# Fitting a helical minibinder to a halobacterial HTH protein

The starting design is a 74-residue minibinder that lays two of its three helices against an HTH iclR-type domain-containing protein from Halobacteria.

Starting design: RRELKRKLMRVAPRVAEEDPSPYGLEAFLLLARYYFRKAAEEGEEDEEELEELLEEVKEFARKVFEEAMKRAAQ

Target, possibly one domain of the full protein: MSEGSFPVTPGSSEYTTLSFLVARCGRRFSPDEIAAHTDISETKVSNAVAQLVEWRLVQQAAIEFYVDSDQAEEIRQRLRSLDTVVQLFETEPTDDAYAEPGWTDEVPSLSVGQDDRS

Computed backbone of the complex, before any changes:
């Protein structure tokens, strides 16, 4: 298995859609049905399942989509690890984030020219 | 910014401690790639510099997770 090949971004429509389908692995749903259960618009769900099929994380049968039961455990673990990483990243206290008042109050002096960003 | 690299390097050992597995490493690398790509799209820094910073973070994370997985296997 390739490391670092799981392309799902935390907080994306693809993440939410995949989570719904993997929890109900083996069962087939249309985008209409997925949207009804996930509070994501049907248009976003349609885009998400198309992307998930391209990534081979979701299977398509006619107009319905599902997670293969044989893949479900691995996908669940990958999604859980993403949730843990996001939680630890977003709640990480950093000395720079709330440390010195002077640091957060300083106006950065940026030189123009060669270091200027496009 | 370089602040992103520093934060990610602080988070990597914490993730490795909580989830010492290839899945934890994969998830960490995905998050790191996401934030560096987002920074590049916002034009905060040179894309080439951001790629170098990302590679440094990836190398650090692989070492940290490798050590954590060895301890968990004992």
């Amino acid at each position: 298995m390739s490391e670092g090949s799981f392309p799902v971004t935390p907080g994306s429509s693809e993440y939410t859609t995949l989570s719904f389908l993997v929890a109900r692995c083996g069962r087939r749903f249309s985008p209409d049905e997925i949207a009804a259960h996930t509070d994501i618009s049907e248009t976003k769900v349609s885009n998400a399942v198309a992307q998930l099929v391209e990534w081979r994380l979701v299977q398509q049968a006619a107009i319905e989509f599902y997670v293969d039961s044989d893949q479900a455990e691995e996908i669940r673990q990958r999604l859980r690890s993403l949730d843990t990483v996001v939680q630890l990243f977003e709640t990480e206290p950093t000395d720079d984030a709330y440390a010195e008042p002077g640091w957060t109050d300083e106006v950065p002096s940026l030189s123009v020219g060669q270091d200027d960003r496009s | 910014r370089r602040e992103l690299k520093r934060k990610l390097m602080r988070v990597a050992p914490r993730v490795a401690e909580e989830d010492p597995s290839p899945y934890g490493l994969e998830a960490f690398l995905l998050l790191a790639r996401y934030y560096f790509r987002k920074a590049a799209e916002e034009g905060e820094e040179d894309e080439e510099e951001l790629e170098e910073l990302l590679e440094e973070v990836k190398e650090f994370a692989r070492k940290v997770f490798e050590e954590a997985m060895k301890r968990a296997a004992q």

Binder helices 1 and 2 cover a hydrophobic stretch of target helix that includes Val85, Leu88 and Phe89. Helix 1 also meets the target's acidic segment beginning at Glu92, while helix 2 reaches its N-terminal loop at Phe6.

All structures and binding changes here are a computer model's predictions, not measurements. Each mutant is built from and compared with the working design, the best so far, and its substitutions carry forward only after a predicted gain.

## The two ends of the interface

Arg10→Leu, in helix 1, leaves predicted binding about the same. The arginine only grazes target Glu92, Thr94 and Asp96, and the leucine settles against Thr94, apparently an even trade.

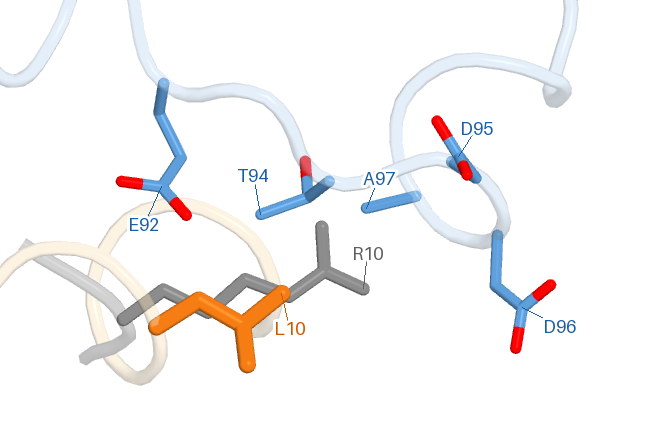
Arg10→Leu near target Glu92, Thr94 and Asp96, with the old side chain gray, the new one orange and target residues blue. Each close-up shows one of several predicted models, with close polar atoms joined by dashes; the description keeps to bonds found in a majority of the models.

Tyr23→Lys, in helix 2, is a predicted loss. The tyrosine lies against target Glu74, Gln77 and Arg78, whereas lysine hydrogen-bonds to Gln77, touches Arg78 and gives up Glu74. A broad ring probably suits this surface better than a positive charge beside an arginine.

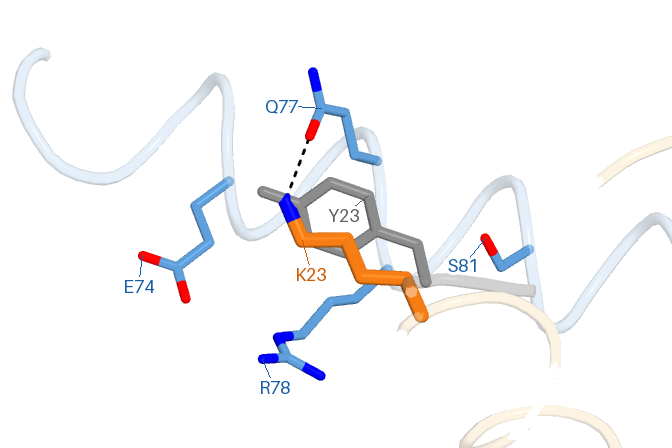
Tyr23→Lys with target Glu74, Gln77 and Arg78.

## Along helices 1 and 2

Leu30→Ile/Leu31→Tyr/Glu55→Arg makes little predicted difference. In helix 2, position 30 still touches target Phe6, and position 31 still covers target Val85, Val86 and Phe89, suggesting room for a ring. Position 55, in helix 3, stays off the interface.

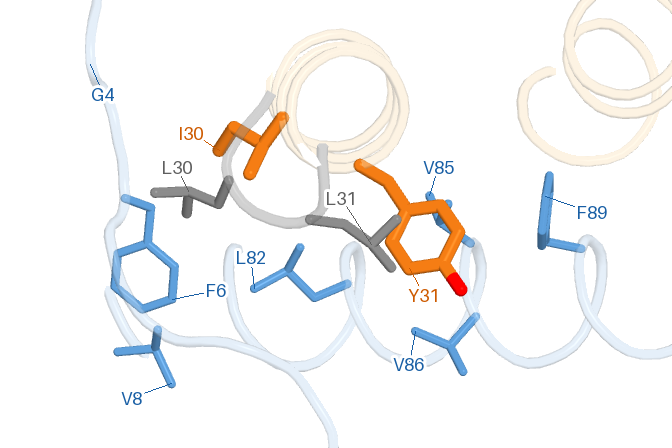
Leu30→Ile and Leu31→Tyr with target Phe6, Val85, Val86 and Phe89.

Glu26→Asp is expected to bind about as well as the working design. The shorter helix 2 acid keeps its salt bridge to target Arg78 but loses its packing and backbone hydrogen bond with target Phe6. The binder shifts, bringing its Arg10 against target Glu92, which may compensate.

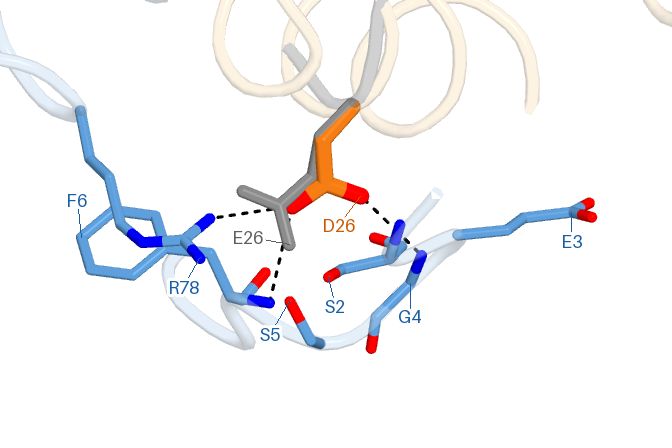
Glu26→Asp near target Phe6 and Arg78, with the old binder overlaid on the new pose.

Leu8→Ile, in helix 1, is also predicted to be neutral. Leucine rests on target Phe89, which isoleucine hardly reaches. The binder repositions, and new contacts, including a hydrogen bond from its Arg14 to target Thr91, may offset that.

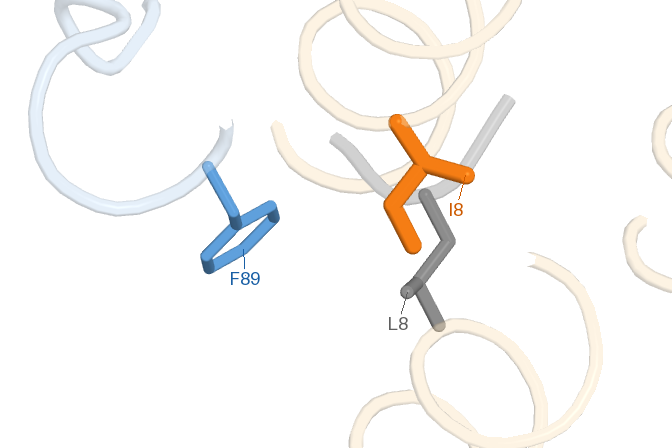
Leu8→Ile beside target Phe89.

Arg1→Ser, at the binder's N-terminus, brings a predicted gain and joins the working design. Neither residue holds a lasting contact with the target, and the only new feature places binder Glu3 near the like-charged target Asp96. The contacts do not explain this result.

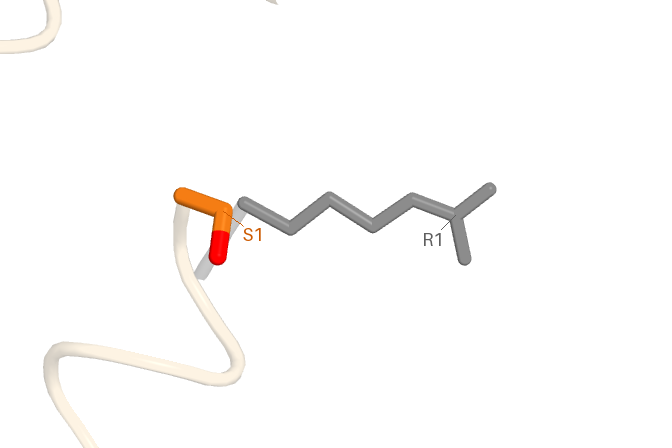
Arg1→Ser, with the old binder overlaid on the new pose and no target residue close enough to draw.

Glu18→Asp/Glu26→Gln/Leu31→Met is expected to be a weaker binder. Position 18, in helix 1, adds a hydrogen bond to its target neighbor Thr84. However, position 26 leaves target Phe6 and trades its salt bridge to target Arg78 for a hydrogen bond, while position 31 loses target Val86. Since aspartate is tolerated at 26, the missing charge is a plausible cause, though it is not tested alone.

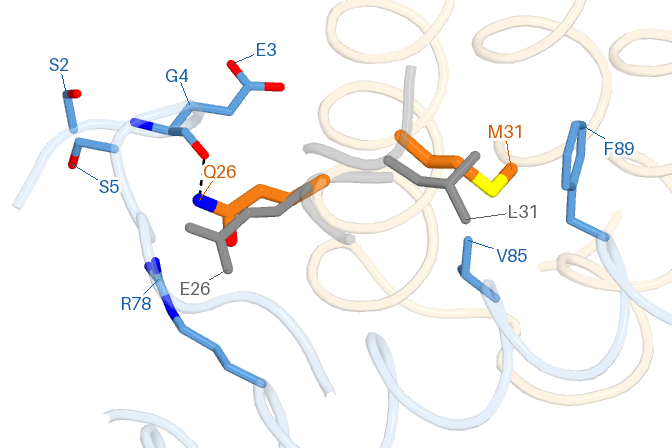
Glu26→Gln and Leu31→Met with target Arg78, Val85 and Phe89.

Leu4→Pro/Lys7→Glu/Glu26→Lys produces a large predicted loss. The mutant cannot be placed reliably, so its contacts are unknown. In the working design, Leu4 and Lys7 hold target Phe89, and Glu26 pairs with target Arg78. Proline may disrupt helix 1, and the reversed charges could repel target Glu92 and Arg78.

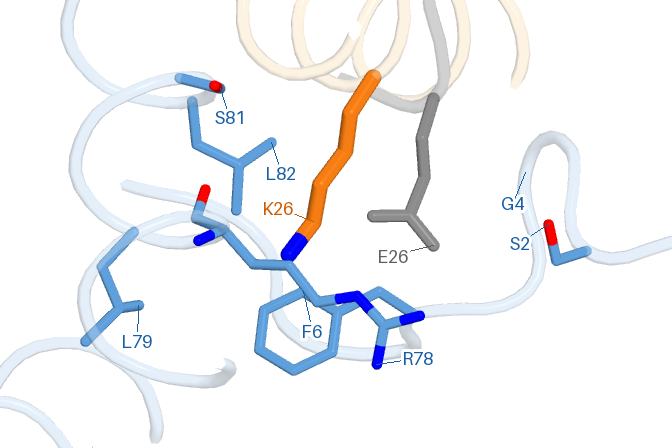
Glu26→Lys near target Phe6 and Arg78, with the mutant overlaid on the earlier pose.

## The hydrophobic patch and its rim

Lys7→Arg/Leu31→Tyr/Tyr35→Gln is expected to be a stronger binder and becomes the working design. Arg7 keeps the lysine's hydrogen bond to the target backbone at Phe89 and adds one at Glu92. Tyr31 covers the same patch as leucine but also reaches target Pro10, as binder Tyr34 now does, while Gln35 stays against target Phe89. Both the added bond and the wider coverage could help, but no substitution is isolated, and Tyr31 also appears in an earlier neutral mutant.

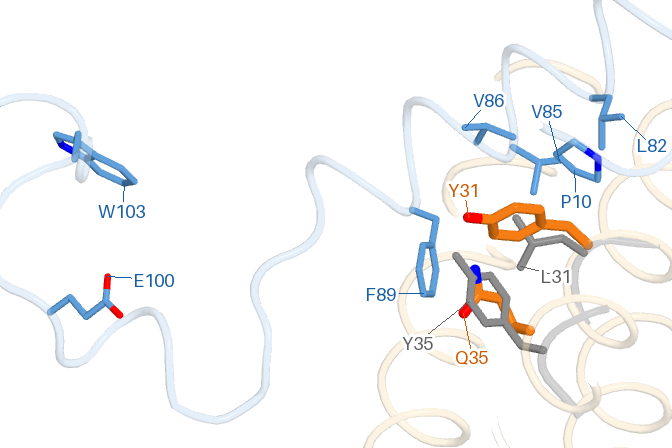
Leu31→Tyr and Tyr35→Gln with target Pro10, Val85, Val86 and Phe89.

Predicted binding falls with Leu4→Trp/Arg10→Lys/Arg62→Ala. Position 4 remains on target Phe89. Binder Arg10 by now forms salt bridges with target Glu92 and Asp95 and bonds to the backbone of target Pro93, while lysine keeps only the Asp95 bridge. Alanine at 62 removes a salt bridge from helix 3 to target Glu3, so a thinner polar network is a likely explanation.

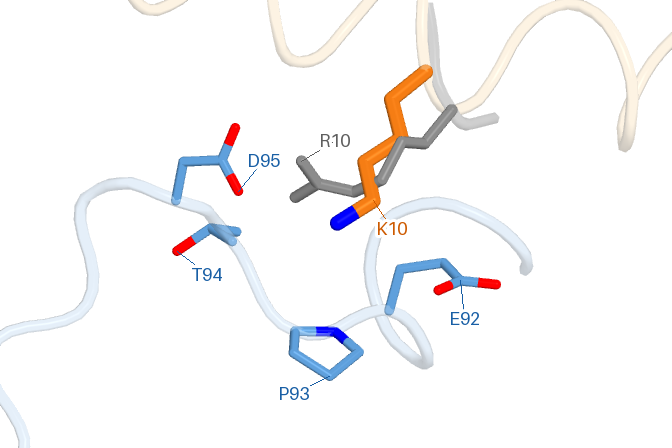
Arg10→Lys with target Glu92, Pro93 and Asp95.

Arg6→Ser/Arg14→Asn/Tyr23→Trp gives a predicted loss as well. The short replacements in helix 1 give up salt bridges to target Asp95 and Glu92, respectively, and binder Arg10 loses its Asp95 bridge too. Tryptophan retains target Gln77 and Arg78 but not Glu74. Removing positive charge opposite the acidic segment probably contributes.

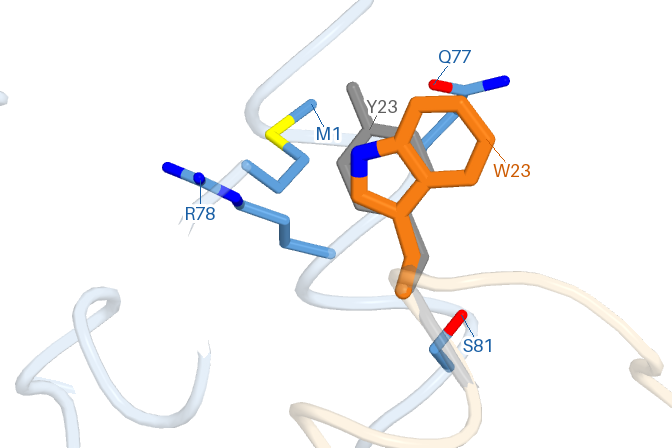
Tyr23→Trp near target Gln77, Arg78 and Ser81, with the old binder overlaid on the new pose.

Asp19→Trp/Tyr31→Glu/Arg62→Ser is expected to be a much weaker binder. In the loop between helices 1 and 2, tryptophan exchanges a hydrogen bond to target Ser81 for nearby packing and a bond to target Thr84. Glu31 brings a charge to the hydrophobic patch and keeps only target Val85, and Ser62 loses the bridge to target Glu3. Any of these could be costly.

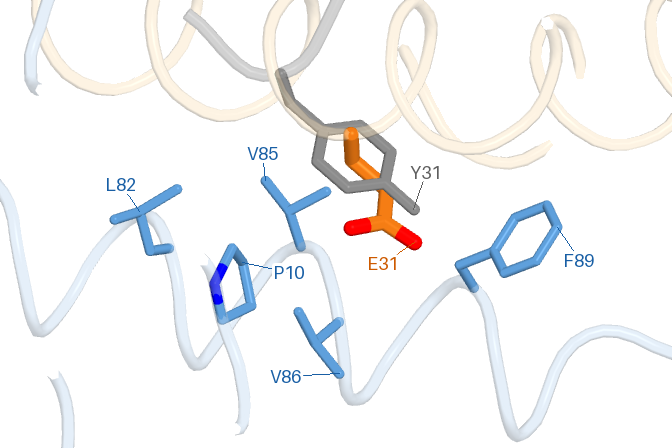
Tyr31→Glu with target Pro10, Val85, Val86 and Phe89.

## Loops and flanking surfaces

Leu30→Thr yields a predicted gain and is carried forward. Leucine leans on target Phe6 and Leu82, whereas threonine hydrogen-bonds to the Phe6 backbone. A small hydroxyl-bearing side chain may suit this loop by offering a bond that leucine and isoleucine cannot. Binder Glu3 also gains a bond to the target backbone at Asp95.

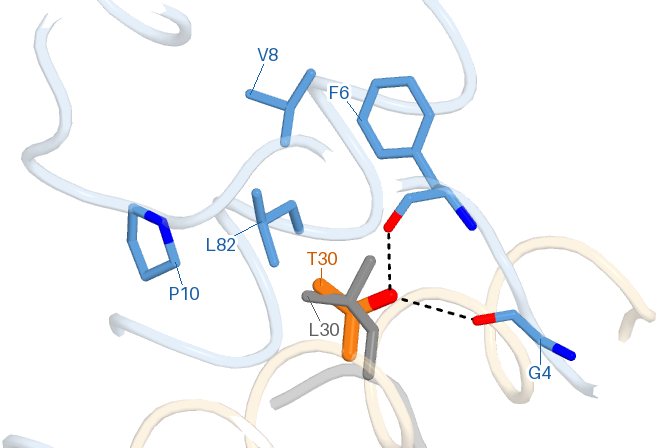
Leu30→Thr with target Gly4, Phe6, Val8 and Leu82.

For Glu3→Gln/Arg10→Glu/Glu18→Pro, all in helix 1, the prediction is a loss. Gln3 lets go of target Asp95, and Pro18 leaves target Thr84 and may strain the helix. Glu10 replaces the arginine's salt bridges with a negative charge beside target Glu92, where repulsion is likely.

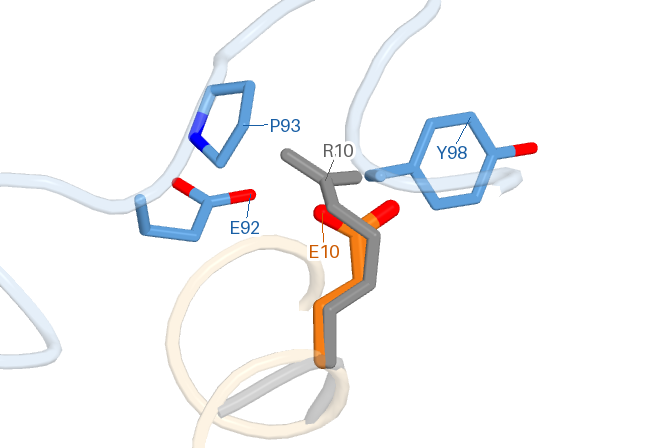
Arg10→Glu near target Glu92, Pro93 and Tyr98, with the old binder overlaid on the new pose.

Asp19→Tyr causes a large predicted loss. The ring lies against target Arg80, Ser81 and Thr84, but the binder loop's hydrogen bond to Ser81 is gone. Together with the earlier tryptophan mutant, this suggests that aromatic bulk cannot replace a small, well-placed acceptor here.

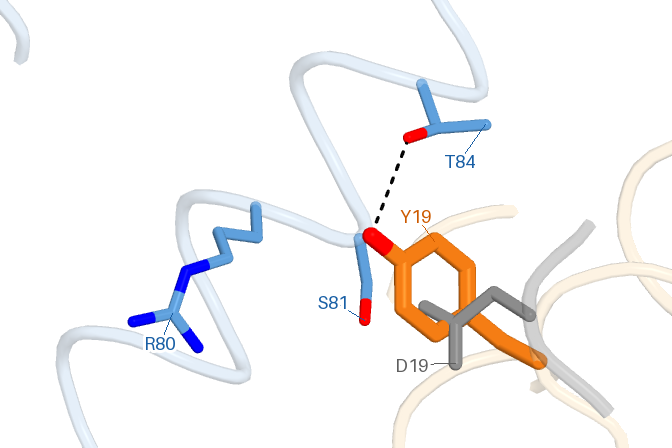
Asp19→Tyr with target Arg80, Ser81 and Thr84.

With Arg14→Gln, predicted binding holds steady. Arginine rests on target Leu88 and forms a salt bridge with target Glu92, while glutamine simply hydrogen-bonds to Glu92. A neutral partner long enough to reach appears sufficient.

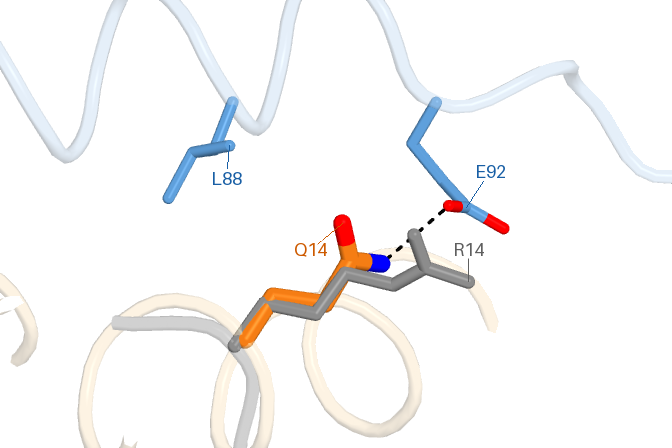
Arg14→Gln with target Leu88 and Glu92.

Glu56→Arg has no appreciable predicted effect. Neither side chain engages the target from this helix 3 position, which is probably why the charge can flip.

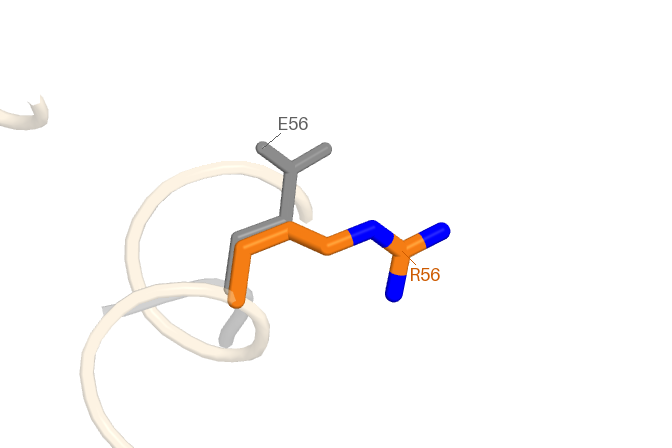
Glu56→Arg, with no target residue close enough to draw.

Glu3→Asp/Leu8→Gln/Arg33→Phe is expected to bind far more weakly. Asp3 loses the backbone bond to target Asp95 and sits near the like-charged target Asp96. Gln8 puts a polar group against target Phe89, which binder Leu4 no longer touches. In helix 2, Phe33 drops the arginine's hydrogen bond to the target backbone at Gly4. The damage may be shared among these sites.

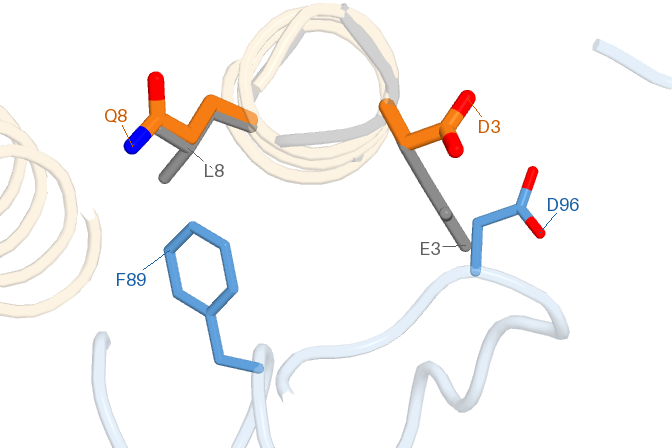
Glu3→Asp and Leu8→Gln near target Phe89 and Asp96, with the old binder overlaid on the new pose.

## The whole interface

The best design overall carries Arg1→Ser/Lys7→Arg/Leu30→Thr/Leu31→Tyr/Tyr35→Gln. Its interface is confidently modelled, and it is expected to be a much stronger binder than the start.

Final design: SRELKRRLMRVAPRVAEEDPSPYGLEAFLTYARYQFRKAAEEGEEDEEELEELLEEVKEFARKVFEEAMKRAAQ

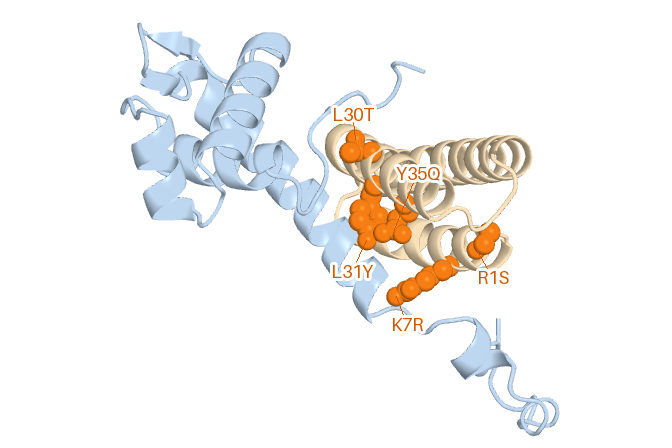
The final complex, with the target pale blue, the binder pale orange and the substituted side chains as orange spheres.

The predictions favor a hydrophobic center, with binder Leu4, Leu8, Val11, Val15 and Tyr31 covering the target's Val85, Leu88 and Phe89 patch. Around it, they favor arginines at binder positions 6, 7 and 10 facing the acidic segment, tyrosine at 23 and an acid at 26 beside target Arg78. Single substitutions give the clearest support to Tyr23 and two small hydrogen-bonding residues: Asp19 for target Ser81, and Thr30 for the target's Phe6 backbone.

Glutamine at binder position 14 and a charge reversal at 56 appear tolerated. The predictions argue against aromatic bulk at 19 and lysine at 23. Less certainly, because the evidence comes from combined substitutions, they also disfavor acids at 7, 10 or 31, a polar residue at 8, losing the acid at 26 or the arginines at 33 and 62, and proline in helix 1.